Researcher: The target is a DUF35 domain-containing protein from Thermodesulfobacteriota: MDDVTTRPVAEGIFEPGSAPRLLGGYCRHCTRKYFPEPIVCPDCLSAVEKVLLSAEGSIYSYTVVRIKPPFGLPQPYGVAYVDLADENLRVIGLLDPAQVDRYAVGAGVKLSVGPLGHNRDGEPCLRYFFTITAQGGYREKG

The starting design is a 66-residue minibinder: GPSLREIARDLLRSFGIDPDKVSEDFLRALIEFLERYSNATVFRFFAAVFGGSDEMERFFFARNNQ

How does it sit?

Modeller: Mainly through two helices. On helix 2, Phe26, Ala29 and Phe33 lie against the target's strands around Tyr81. On helix 3, Phe45, Phe46, Val49 and Phe50 cover a hydrophobic stretch including target Phe35, Ile92 and Leu94. All structures and outcomes here are computed, not measured.

Researcher: Would K21A tighten or loosen the grip?

Modeller: Tighten it greatly, the predictions say. Either side chain at this loop position only grazes target Thr63, so local contacts don't explain the gain. Elsewhere, binder Tyr37 gains a hydrogen bond to the backbone of target Pro36, while helix 3 loses some packing. This mutant becomes the template, the best design so far, on which mutations are made and judged.

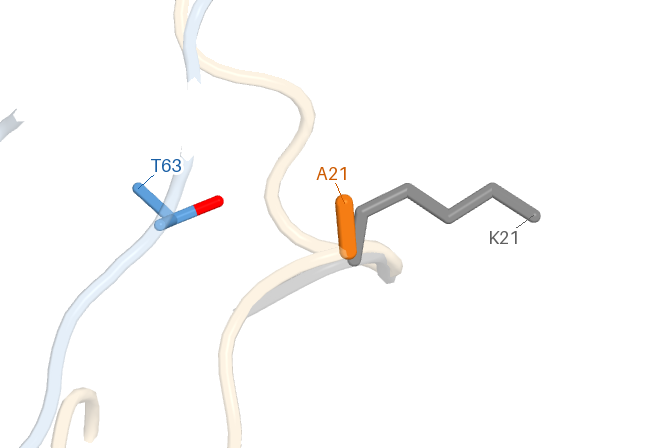
K21A beside target Thr63, with the old side chain gray, the new orange and target residues blue. Dashes in these pictures mark polar contacts in a single prediction; the text counts only contacts that most of the models share.

Researcher: Tighter or looser predicted binding after F26M?

Modeller: Much looser, as modelled. Binder Phe26 rests against target Tyr62, Val79 and Tyr81. Methionine keeps those but loses target Ser61, Ala80 and Ile92, suggesting that a flexible chain fills this surface less well than a broad ring. Phe26 stays.

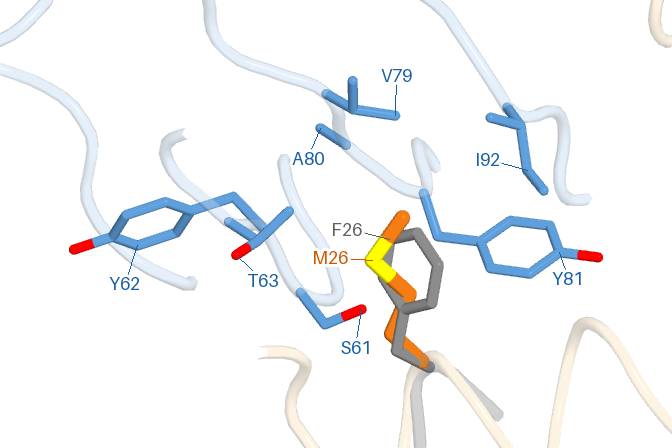
F26M among target Tyr62, Val79, Tyr81 and Ile92.

Researcher: Does V49A bind more poorly than the template, as my colleague thinks?

Modeller: No, predicted binding is comparable. The pose shifts, but alanine, like valine, touches target Tyr128 and hydrogen-bonds through its backbone to target Arg127, which requires no particular side chain. Ties leave the template unchanged.

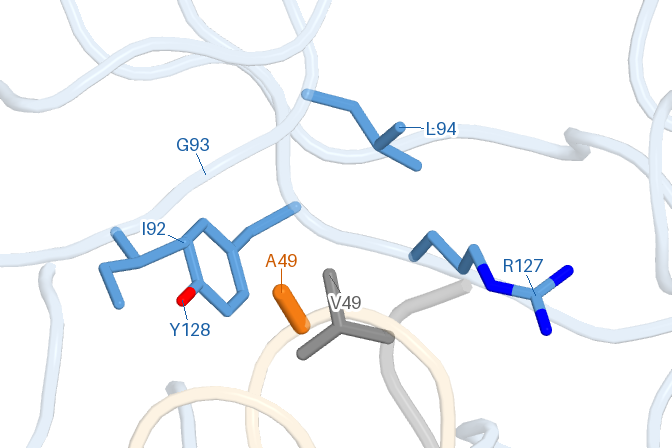
V49A near target Leu94, Arg127 and Tyr128.

Researcher: Is F45R a gain-of-affinity mutation?

Modeller: No, computed affinity is about unchanged. Binder Phe45 packs against target Ile13, Phe35, Pro36 and Ile92. In a shifted pose, arginine instead hydrogen-bonds to the target backbone at Phe35 and Arg90, perhaps offsetting the lost packing.

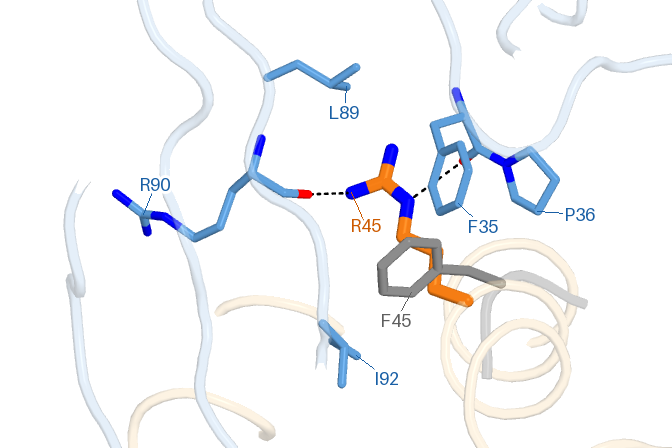
F45R near target Phe35, Pro36, Arg90 and Ile92.

Researcher: Is the F45Q mutant a better binder than the template?

Modeller: Yes, it is predicted to be far better, and becomes the template. Glutamine keeps the ring's contact with target Phe35 and hydrogen-bonds to the backbone there and at Ile92. Its neutral amide may suit these exposed backbone groups, though arginine makes similar bonds without a gain. The pose also shifts, bringing binder Ser23 into hydrogen bonds with target Tyr62 and Thr63.

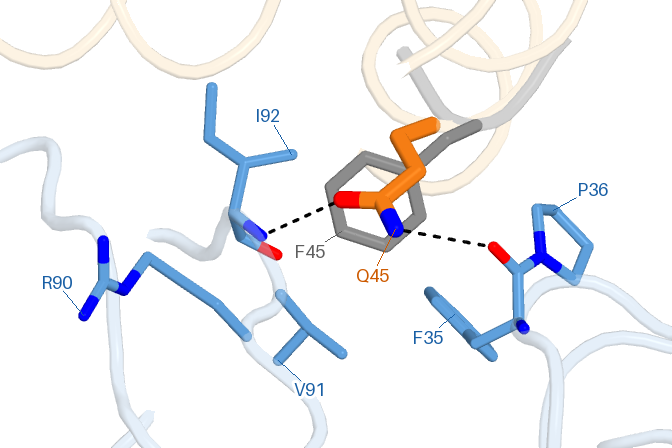
F45Q near target Phe35, Pro36 and Ile92.

Researcher: Is binding lower or higher after A48S?

Modeller: Neither; the prediction is essentially the same. Both small side chains sit against target Ile13 and Phe35, and the hydroxyl adds no contact.

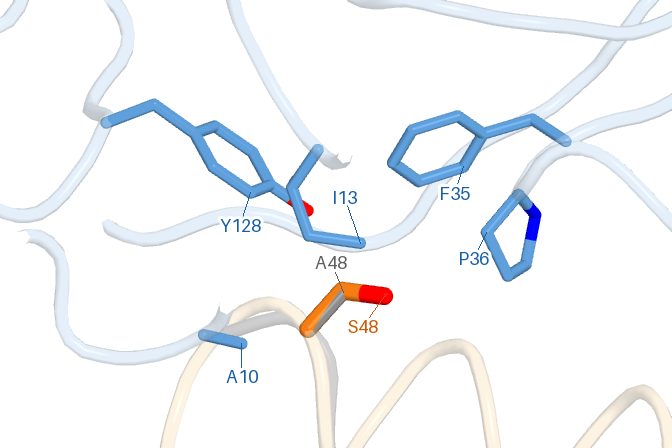
A48S beside target Ile13 and Phe35.

Researcher: Would F33M with Q45M tighten or loosen the grip?

Modeller: Likely neither, as computed. Binder Met33 keeps the ring's contacts with target Tyr81 and Arg90 and adds Ile92. Binder Met45 touches target Phe35 and Ile92 without glutamine's hydrogen bonds. Packing may compensate, but the two effects can't be separated.

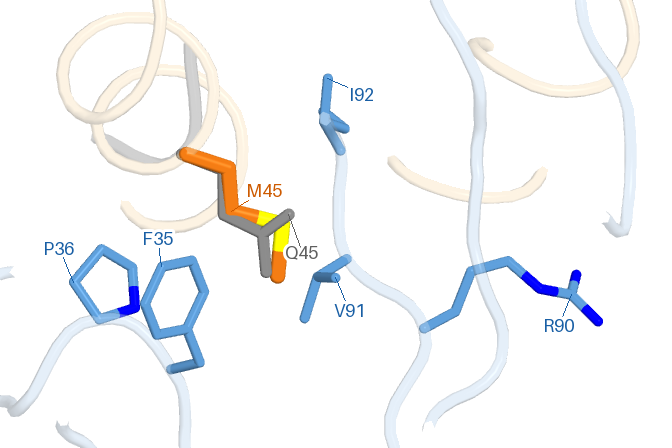
Q45M near target Phe35 and Ile92.

Researcher: Tighter or looser after S23Y?

Modeller: Neither, really, in the predictions. Tyrosine lies along target Tyr62, Thr63 and Val64 and keeps its backbone bond to Thr63, but gives up serine's bond to the Tyr62 backbone. It looks like an even trade.

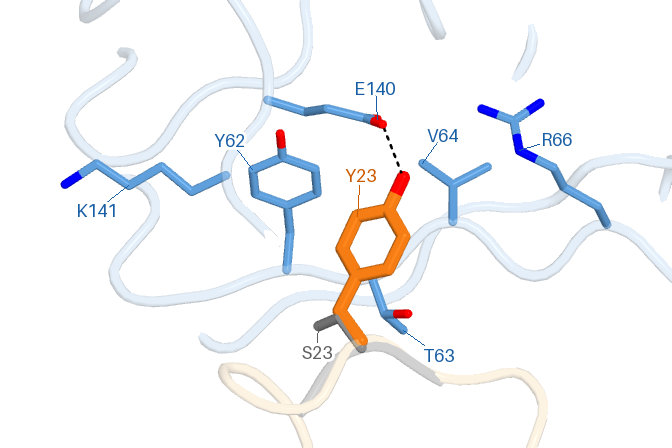
S23Y beside target Tyr62, Thr63 and Val64.

Researcher: My colleague thinks F26Q binds more poorly than the template. Is that so?

Modeller: Yes, it is expected to bind worse. Of the ring's contacts with target Tyr62, Thr63, Val79, Ala80 and Tyr81, glutamine retains only Thr63, and nearby binder Ser23 loses its hydrogen bonds. As with methionine, this patch seems to prefer the aromatic ring, which stays.

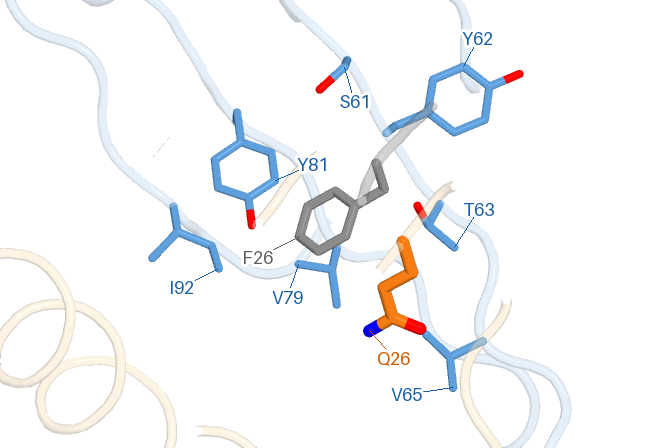
F26Q among target Tyr62, Thr63, Val79 and Tyr81.

Researcher: Does R36I with Q45R gain affinity?

Modeller: No, predicted affinity falls sharply, and the pair is dropped. In the template, binder Arg36 has no lasting contact, while Gln45 bonds to the target backbone. The mutant can't be placed reliably on the target, so contacts offer no explanation, and neither mutation alone can be blamed.

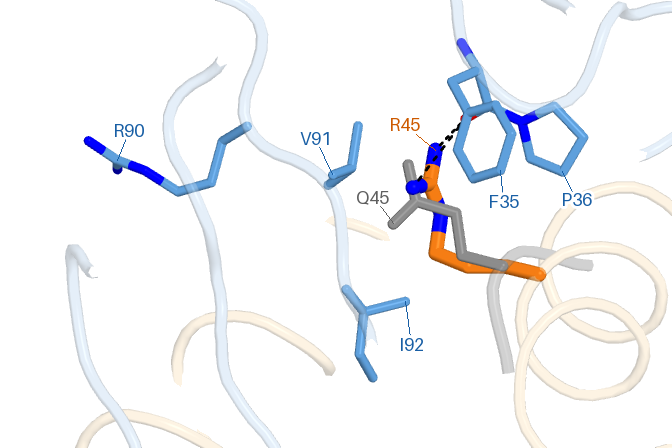
Q45R with target Phe35, Arg90 and Ile92.

Researcher: Is the mutant with F33E and F61L a better binder?

Modeller: Yes, it is modelled as better, and both mutations enter the template. Binder Glu33 keeps the ring's contact with target Tyr81 but not Arg90. Binder position 61, on helix 4, has no consistent contact before or after. Binder Phe26 gains a backbone bond to target Ser61, while binder Gln45 lets go of target Phe35. This doesn't clearly explain the gain or assign it to either mutation.

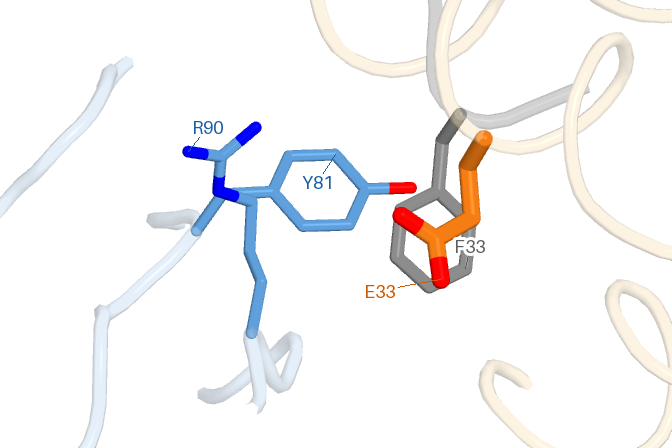
F33E beside target Tyr81 and Arg90.

Researcher: Is binding lower or higher after I17L with M56L?

Modeller: Essentially the same, by prediction. Binder Leu17 settles against target Tyr77, which isoleucine only brushes, while binder Leu56 loses most of methionine's contact with target Arg120.

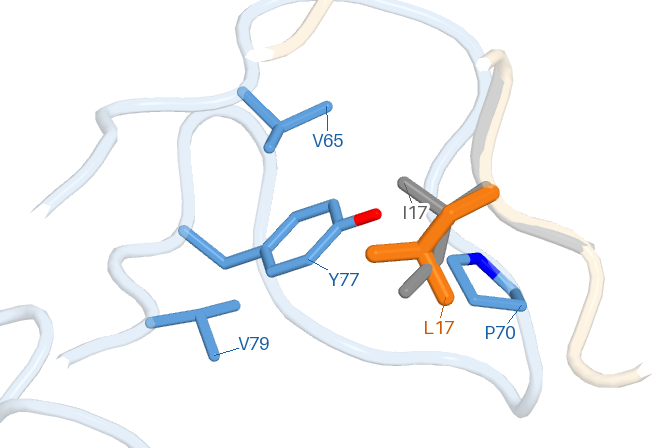
I17L near target Val65, Pro70 and Tyr77.

Researcher: Would V49M tighten or loosen the grip?

Modeller: Neither is expected. Methionine keeps valine's contacts and reaches target Val79 and Gly93 too. Since alanine also ties, extra hydrophobic bulk here seems to buy little.

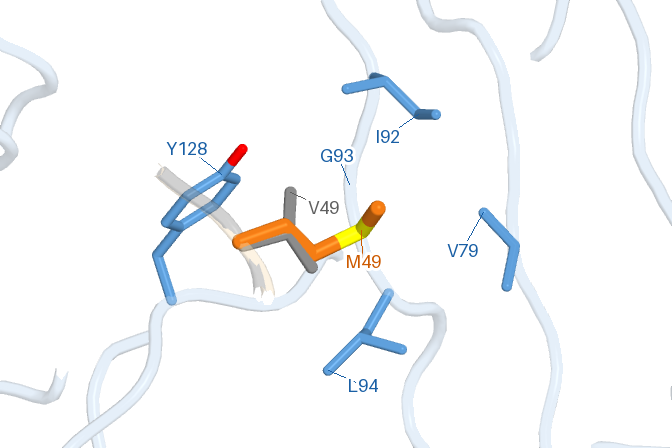
V49M among target Val79, Ile92, Leu94 and Tyr128.

Researcher: Tighter or looser after V22T?

Modeller: Neither, as modelled. Threonine has nearly valine's branched shape, and either one rests on target Thr63 from this loop.

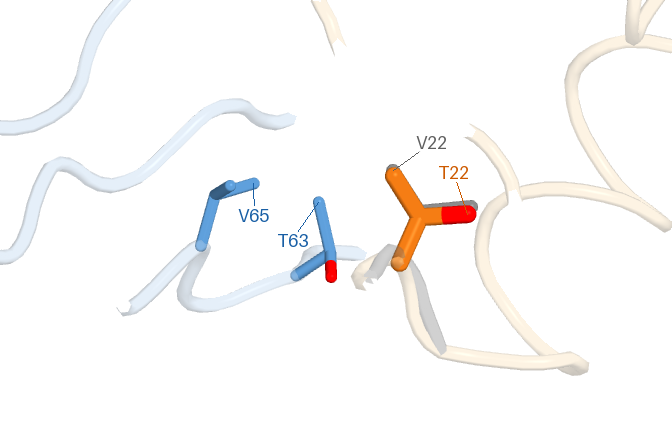
V22T beside target Thr63 and Val65.

Researcher: Is F15M a poorer binder, as my colleague suspects?

Modeller: No, computed binding is comparable. Both residues merely skim target Pro70 and Phe71 from helix 1. Methionine also grazes target Arg120, to which binder Gly51 gains a backbone bond, without evident benefit.

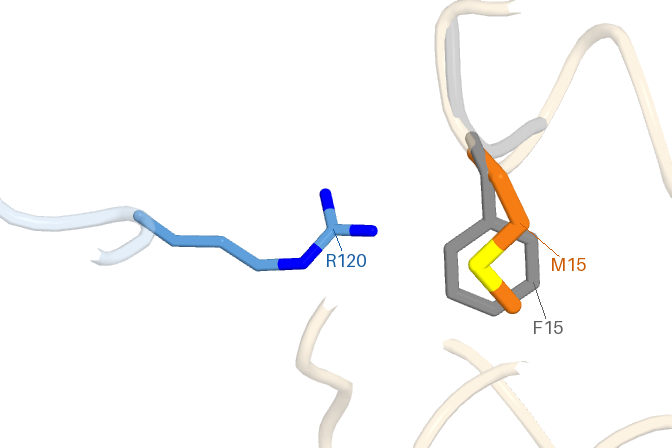
F15M near target Arg120.

Researcher: Is Q45R alone a gain-of-affinity mutation?

Modeller: No, predicted affinity holds about level. In this template, binder Gln45 just packs against target Pro36. Arginine touches target Phe35 and bonds to the backbone there and at Arg90, so more hydrogen bonds need not mean a gain. The template has changed since the pairing with R36I, so that loss remains unassigned.

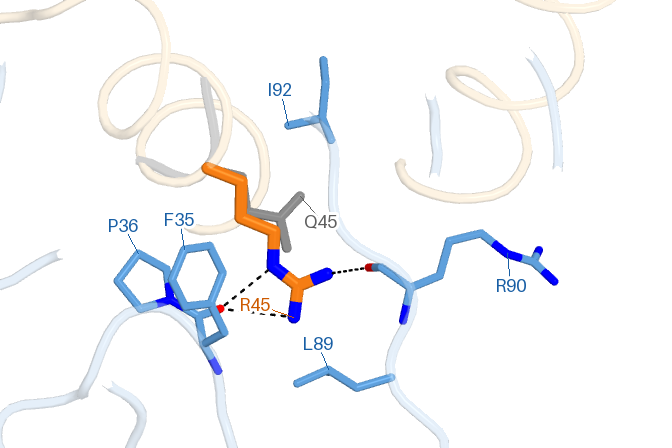
Q45R near target Phe35, Pro36 and Arg90.

Researcher: Does R28Q with E33Q make a better binder?

Modeller: No, it is predicted to be on par. Binder Gln28 loses arginine's hydrogen bond to target Tyr60, and binder Gln33 meets target Tyr81 as glutamate does. A negative charge at position 33 appears dispensable, at least in this pair.

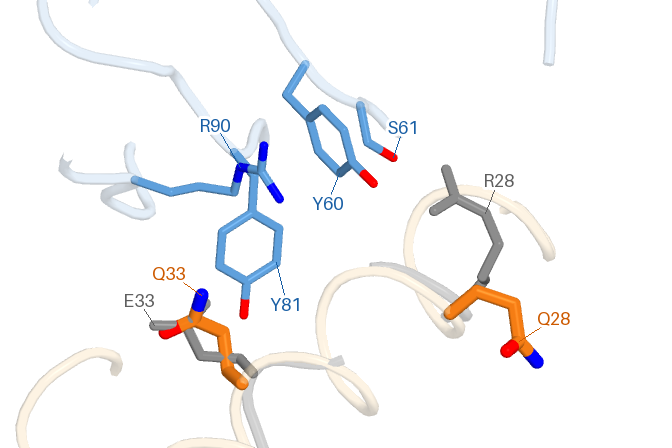
R28Q and E33Q near target Tyr60, Tyr81 and Arg90.

Researcher: Is binding lower or higher after R36K?

Modeller: Neither, as computed. Binder Arg36 now forms a salt bridge with target Asp43 but lies near the like charge of target Arg32. Lysine leaves both and approaches target Arg90. With attraction and repulsion mixed, the bridge may be worth little.

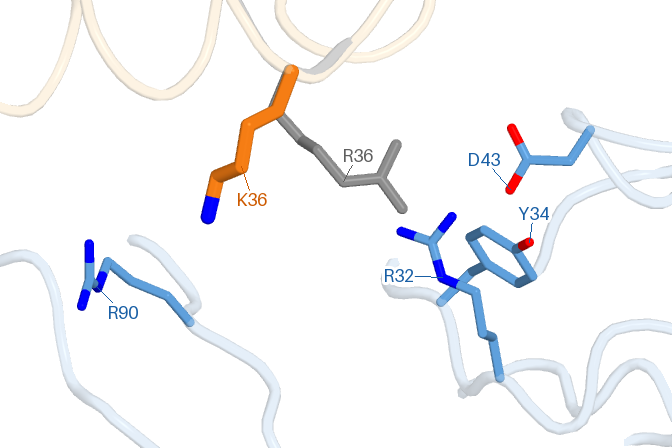
R36K among target Arg32, Asp43 and Arg90.

Researcher: Would R28L tighten or loosen the grip?

Modeller: Likely neither, the predictions say. Leucine loses the hydrogen bond to target Tyr60 and finds no stable partner, again suggesting that bond contributes little.

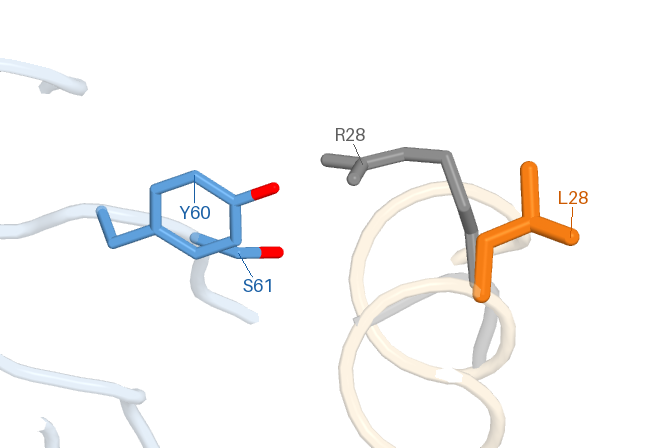
R28L near target Tyr60 and Ser61.

Researcher: Which design ranks best overall?

Modeller: The one carrying K21A, F33E, F45Q and F61L, predicted to bind far better than the start, with a confidently modelled interface: GPSLREIARDLLRSFGIDPDAVSEDFLRALIEELERYSNATVFRQFAAVFGGSDEMERFFLARNNQ

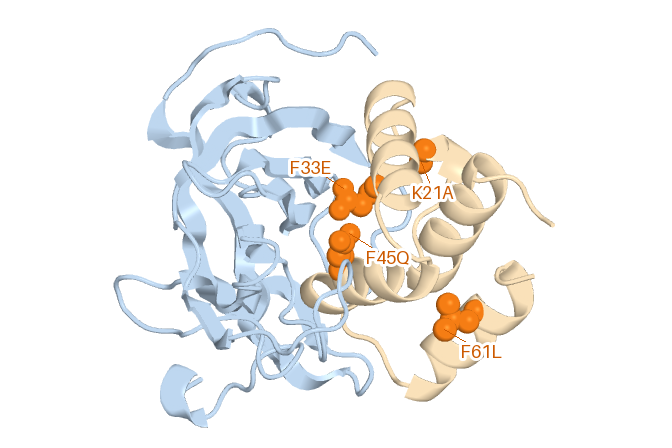
The final complex, with the target pale blue, the binder pale orange and side chains differing from the start as orange spheres.

Researcher: What does this target want from a binder?

Modeller: The predictions favor phenylalanine at binder position 26, against target Tyr62, Val79 and Tyr81. Binder Phe46, Val49 and Phe50 supply hydrophobic cover around target Ile92 and Leu94, with backbone bonds from the latter two to target Arg127. Of these three, only position 49 is varied, and it accepts alanine or methionine.

The predictions also favor alanine over lysine at binder position 21, and glutamine over phenylalanine at 45, although arginine matches glutamine in the final setting. Binder Glu33 and Leu61 are supported only as a pair. Binder positions 15, 22, 23, 28 and 48 tolerate the replacements tried.

The computed outcomes argue against methionine or glutamine at binder position 26, against combining R36I with Q45R, and against assuming that an added contact raises predicted affinity.